# Designing a minibinder against TolA

The target is the TolA protein of Lysobacter capsici.

Target sequence: MTAHLAPTLDFDQARSAGPDPALFAAYEQALQRQIRAHWSAPTLPREAFCRLYIRQLPGGQVIATEVRPPCAFDAAAKRSLESAVLKAQPLAYEGFEALFSRSIVLTIRAGER

Starting binder: MSPDNRRELEEFYAETKARKQRYVDRFEALRRRAGGASAAEEAEFEERTEHFERVIARLEQLLREA

The predicted pose of the binder on its target:
Amino acid sequence: MTAHLAPTLDFDQARSAGPDPALFAAYEQALQRQIRAHWSAPTLPREAFCRLYIRQLPGGQVIATEVRPPCAFDAAAKRSLESAVLKAQPLAYEGFEALFSRSIVLTIRAGER
Amino acid sequence: MSPDNRRELEEFYAETKARKQRYVDRFEALRRRAGGASAAEEAEFEERTEHFERVIARLEQLLREA
């Protein structure tokens, strides 16, 4: 039974199958830019990636983060990524209210941007 | 903090503590049933448990400062 799981916005799915892929892409791009402003992983292979879950409140305050499989990051990179999300608060919200979700998943790559 | 946001934090906090306890209970049952856990299984348990503790500590901080 899935009634106890919050609905999750997975940007990989929303971008490819969602009703407004350009606006979802813009929302993801804003989030990625915010996180990358506080995070890098120069010692990881360029192609390494990880799935990042974020629980947030309306307005972009982060209340939990979790790295999820598949994840090619070592423990230090995982913790620095979680810390970077907290430093990026408030996450992008203005202009994206109609797309907002309390639970989101992003794919984070070590070598991009 | 709005009263709705505080109520949502309280619910997520209670849910997170319950999830941690269920995870711990399941792992302890695995240890008993299997006669122990591998080094890799123990390391994952430590990592997951420490993660739960960080989330819980942040939620407690947010609720104190609301």

Nothing here is measured: the structures and the effects on binding are all a model's predictions.

## 1. L9K

What happens when L9, in the binder's first helix, becomes lysine?

L9K is predicted to diminish binding. L9 rests against the target's I63, whereas the mutant cannot be placed reliably on the target. A charged side chain is probably a poor partner for that hydrocarbon surface. The starting design remains the running best.

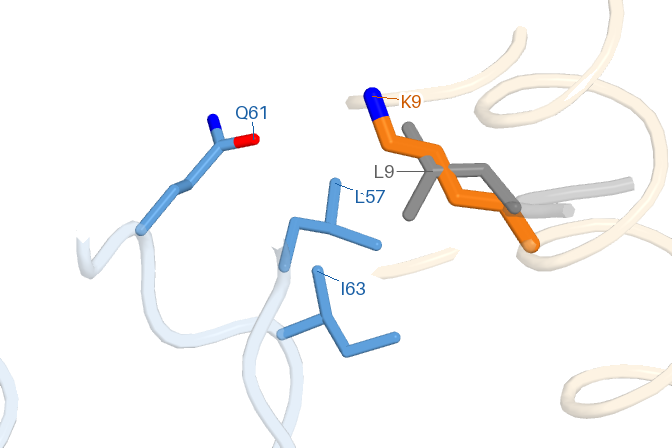
L9K, with the old side chain in gray, the new one in orange and target residues L57, Q61 and I63 in blue. The close-ups each come from a single predicted structure, whose polar contacts are dashed; only those that persist from model to model count as bonds in the text.

## 2. F12M

How does methionine compare with F12 in the binder's first helix?

F12M scores below the running best. The F12 ring lies against target residues R55, I63 and A64, and with methionine the binding geometry is uncertain. Although also hydrophobic, a thin, flexible chain may cover this patch less well than a broad ring.

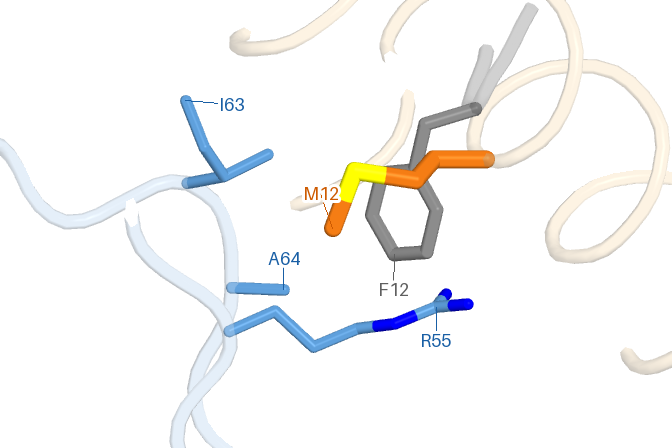
F12M beside target residues R55, I63 and A64.

## 3. E47I

What does isoleucine do in place of E47, in the binder's second helix?

The modelled interaction gets weaker with E47I. In the starting design E47 has no persistent partner on the target, and the mutant gives no trustworthy complex, so these contacts do not explain the loss.

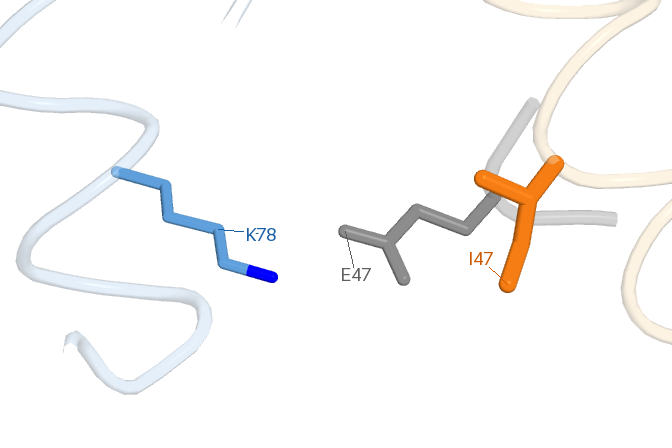
E47I with the target's K78.

## 4. L59F

How does the binder fare with phenylalanine replacing L59 in its second helix?

L59F is predicted to bind more weakly. L59 only grazes the target's I63, and where the mutant would sit is unclear. The larger, rigid ring may be hard to accommodate here.

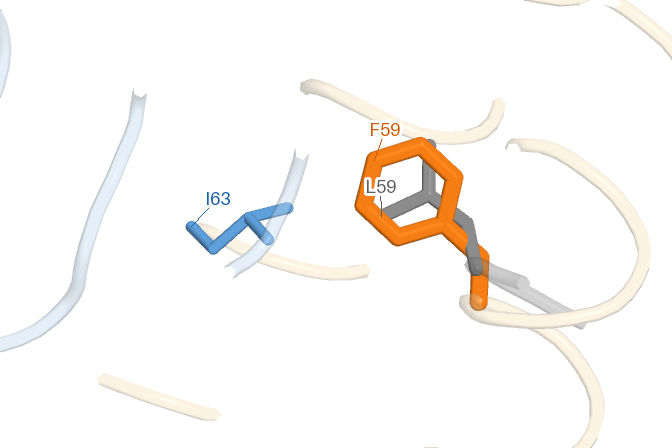
L59F next to the target's I63.

## 5. F12I

What follows from exchanging the binder's F12 for isoleucine?

F12I is predicted to be damaging. No dependable arrangement emerges to replace the ring's packing against target residues R55, I63 and A64. With methionine and isoleucine both falling short, the site seems to favor aromatic shape as well as hydrophobicity.

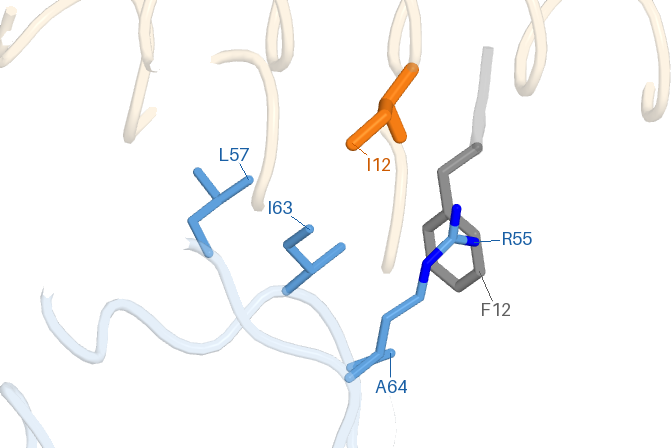
F12I among target residues R55, L57, I63 and A64.

## 6. E8Q

What is the effect of turning E8, in the binder's first helix, into glutamine?

E8Q scores below the running best, which is still the starting design. E8 forms salt bridges with the target's R55 and R102 and lies against its L57 and R102; the mutant's placement is unresolved. Glutamine keeps roughly the same size but has no charge, which suggests that the negative charge matters beside these arginines.

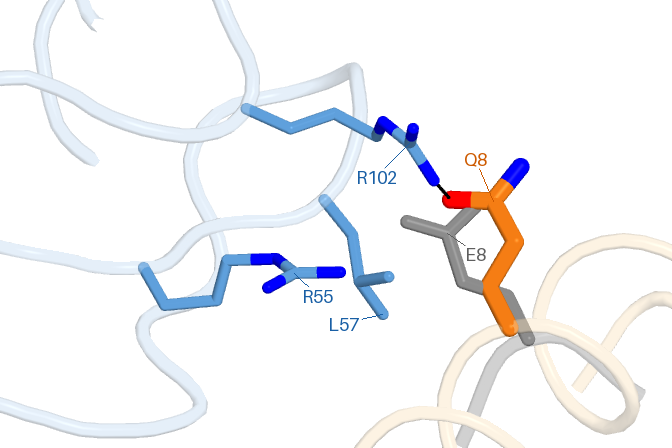
E8Q with target residues R55, L57 and R102.

## 7. H51N

How does asparagine perform in place of H51, in the binder's second helix?

H51N is predicted to bind much more tightly. H51 packs against the target's E66. N51 keeps that contact and adds a hydrogen bond to the backbone of the target's T65. The compact amide seems to have a suitable reach for the main chain, which may help fix the helix in position. This mutant becomes the running best.

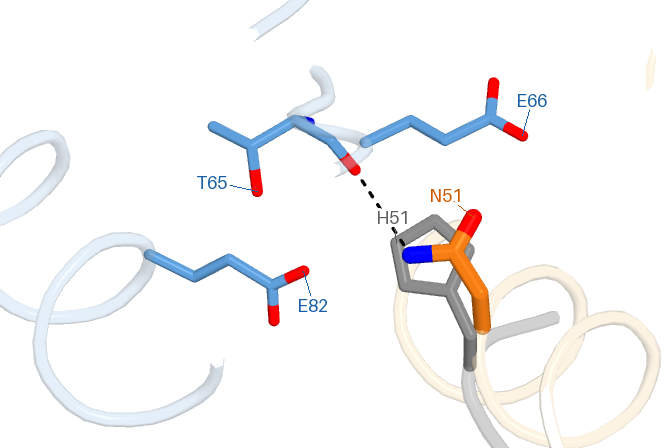
H51N near target residues T65, E66 and E82.

## 8. R58W

What happens when tryptophan replaces R58 in the binder's second helix?

R58W scores far below the running best. R58 hydrogen-bonds to the target's Q89 and V62 backbone and leans on its L86, while the mutant finds no convincing position. Tryptophan lacks arginine's flexibility and has fewer hydrogen-bond donors, so either awkward bulk or lost bonds could be responsible.

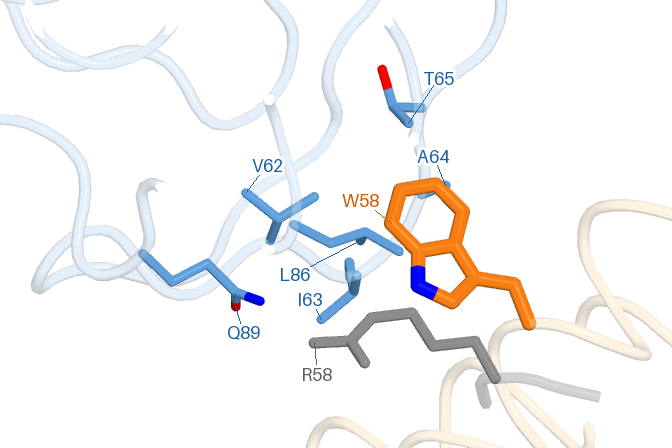
R58W with target residues V62 to T65, L86 and Q89.

## 9. E47H

What does histidine do at the binder's position 47?

E47H is predicted to diminish binding sharply. In the running best, which carries H51N, E47 forms a salt bridge with the target's K78. The mutant's contacts cannot be read with confidence, but histidine offers no negative charge and would presumably give up that pairing.

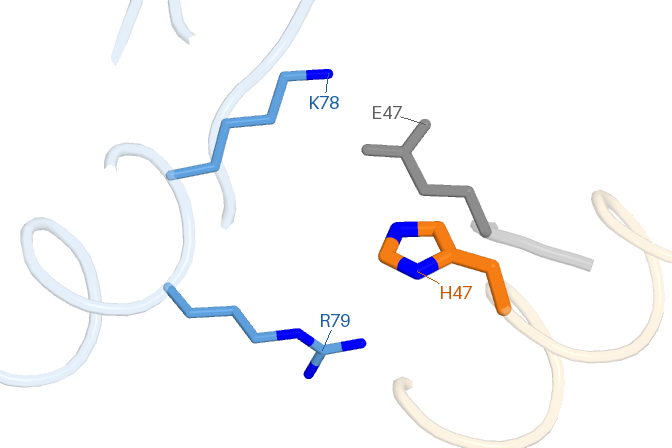
E47H beside target residues K78 and R79.

## 10. L9Q

How does glutamine compare with the binder's L9?

With L9Q the modelled interaction gets much weaker. L9 still packs against the target's I63 in the running best, and the mutant has no well-defined binding mode. Both a charged and a neutral polar replacement lose ground, pointing to a need for hydrophobic contact here.

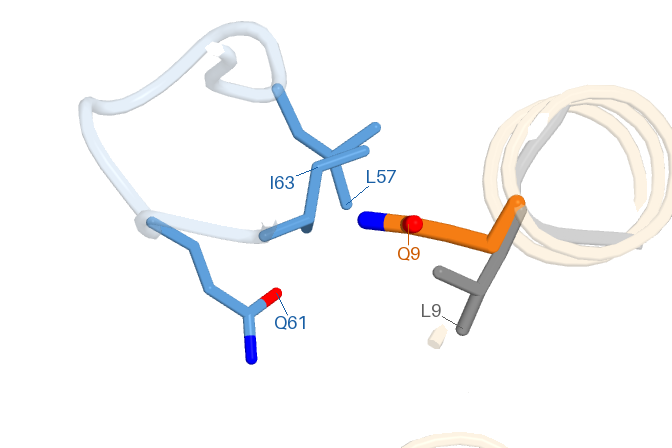
L9Q, laid onto the earlier design's pose, with target residues L57, Q61 and I63.

## 11. L59E

What comes of placing glutamate at the binder's position 59?

L59E is predicted to be severely damaging. In the running best L59 sits against the target's I63, but the mutant complex is too uncertain to interpret. One plausible cost is shielding a carboxylate from water with no positive partner to compensate.

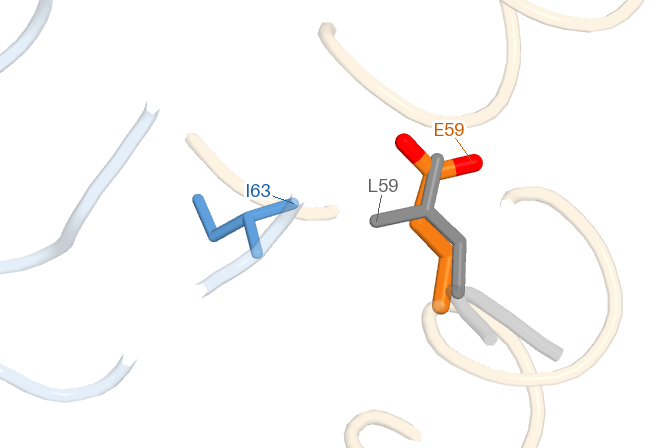
L59E alongside the target's I63.

## 12. N5F

How does the binder respond when N5, early in its first helix, becomes phenylalanine?

N5F is predicted to bind far more weakly. N5 touches the target's L57, and no reliable fit is found for the mutant. A ring might seem a natural neighbour for leucine, so that contact alone does not explain the result; space may be limited.

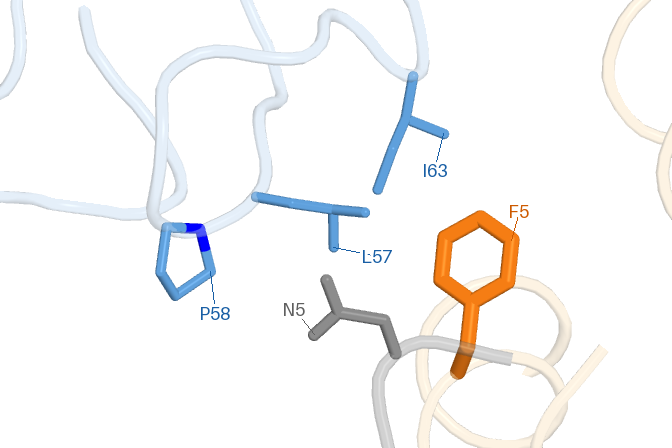
N5F near target residues L57, P58 and I63.

## 13. A43R

What is the effect of arginine in place of A43, in the binder's second helix?

A43R scores below the running best. Neither side chain makes lasting contact with the target, but the binder's N51 loses its packing against the target's E66. The effect appears indirect, perhaps through a shift in how the helix sits.

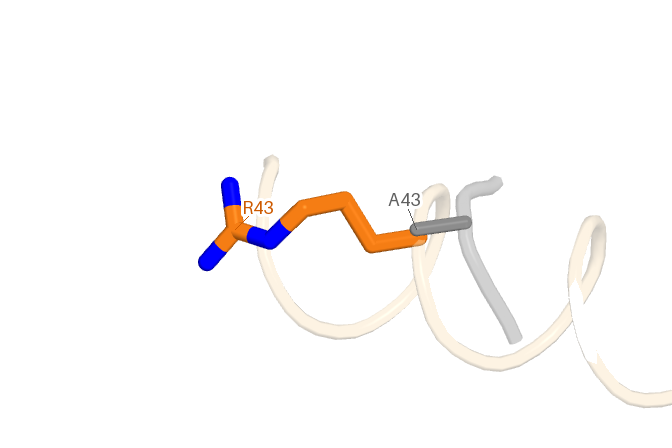
A43R, with no target residue close enough to be drawn.

## 14. L59N

What happens when the binder's L59 becomes asparagine?

L59N is predicted to boost binding greatly. Where leucine packs against the target's I63, asparagine hydrogen-bonds to that residue's backbone. Elsewhere, the binder's N5 gains a hydrogen bond to the backbone of the target's P58, while the binder's R58 loses its bonds to the target's Q89 and V62 backbone.

A short, neutral amide can both donate and accept hydrogen bonds, which may explain why it suits a site where phenylalanine and glutamate do not. The accompanying rearrangement could also contribute. H51N/L59N becomes the running best.

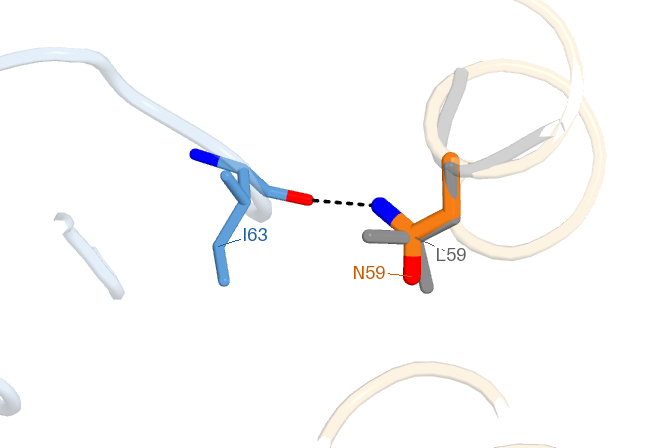
L59N with the target's I63.

## 15. E15K

What does reversing the charge of E15, in the binder's first helix, do?

E15K is predicted to be damaging. E15 only brushes the target's H4, and K15 has no steady partner. Meanwhile the binder's N51 trades its hydrogen bond to the target's T65 backbone for one to the target's E66. That exchange may be unfavorable, though the contacts do not show how the substitution causes it.

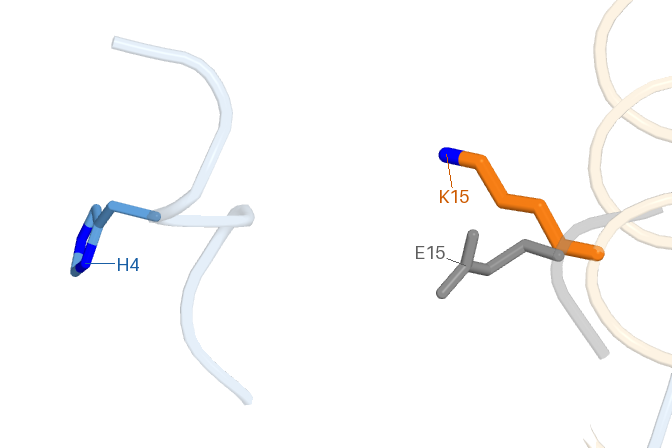
E15K and the target's H4.

## 16. N59M

How does methionine compare with the binder's N59?

The modelled interaction gets far weaker with N59M. The hydrogen bond to the backbone of the target's I63 disappears, leaving only a glancing touch on that residue. This supports the inference that backbone bonding is worth more here than a nonpolar side chain. N59 stays.

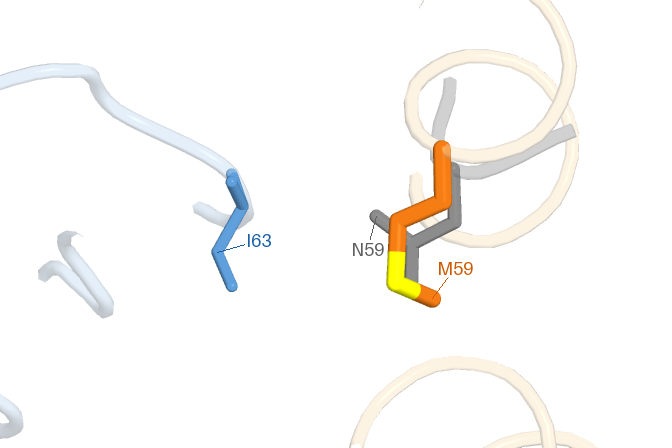
N59M beside the target's I63.

## 17. E47V

What follows when valine replaces the binder's E47?

E47V is predicted to bind more weakly. The salt bridge to the target's K78 is lost, and valine makes no stable contact in its place. The binder's N51 also loses its hold on the target's T65 backbone and E66, and the binder's R54 stops packing against the target's R79. The charge pair may therefore help seat this whole stretch of helix.

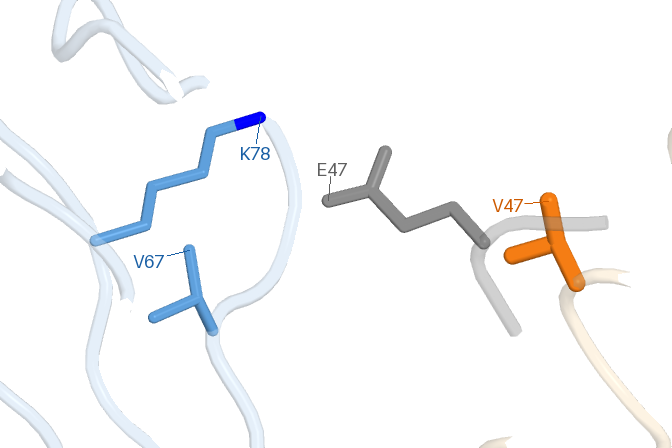
E47V with target residues V67 and K78.

## The overall best and what the target favors

The best design is H51N/L59N, which scores far above the starting binder and has a confidently predicted interface.

Final binder: MSPDNRRELEEFYAETKARKQRYVDRFEALRRRAGGASAAEEAEFEERTENFERVIARNEQLLREA

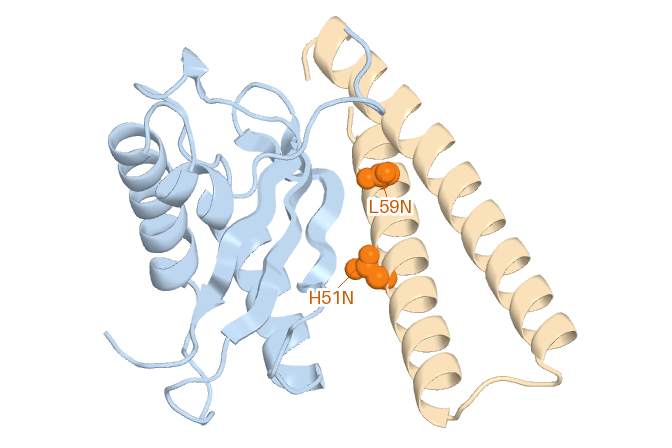
The whole final complex, with the target in pale blue, the binder in pale orange and the side chains changed by H51N/L59N as orange spheres.

The predictions favor short, neutral amides that reach the backbone of the target's strand. On the binder's second helix, N51 bonds to the target's T65 and N59 to its I63, and each substitution brings a large predicted gain when introduced. At binder position 59, phenylalanine and glutamate score below leucine, and methionine far below asparagine. The binder's N5 makes a similar bond to the backbone of the target's P58, in a loop, and is strongly preferred to phenylalanine.

They also favor hydrophobic cover over the target's I63 and A64, supplied by the binder's L9, F12, V55 and L62. Leucine is preferred to lysine or glutamine at position 9, and the aromatic ring to methionine or isoleucine at position 12. The roles of V55 and L62 rest on modelled contacts alone.

Around this patch, the predictions favor acids facing the target's basic residues: the binder's E8 pairs with the target's R102, and the binder's E47 with the target's K78. The binder's R54 also pairs with the target's E82, although it lies near the like-charged target residue R79 and is not varied.

The changes to avoid, by these predictions, are removing either acid, making binder position 9 polar, and putting bulky rings at binder positions 5, 58 or 59. Adding positive charge at binder position 15 or 43 is also disfavored, even though neither has much direct contact with the target.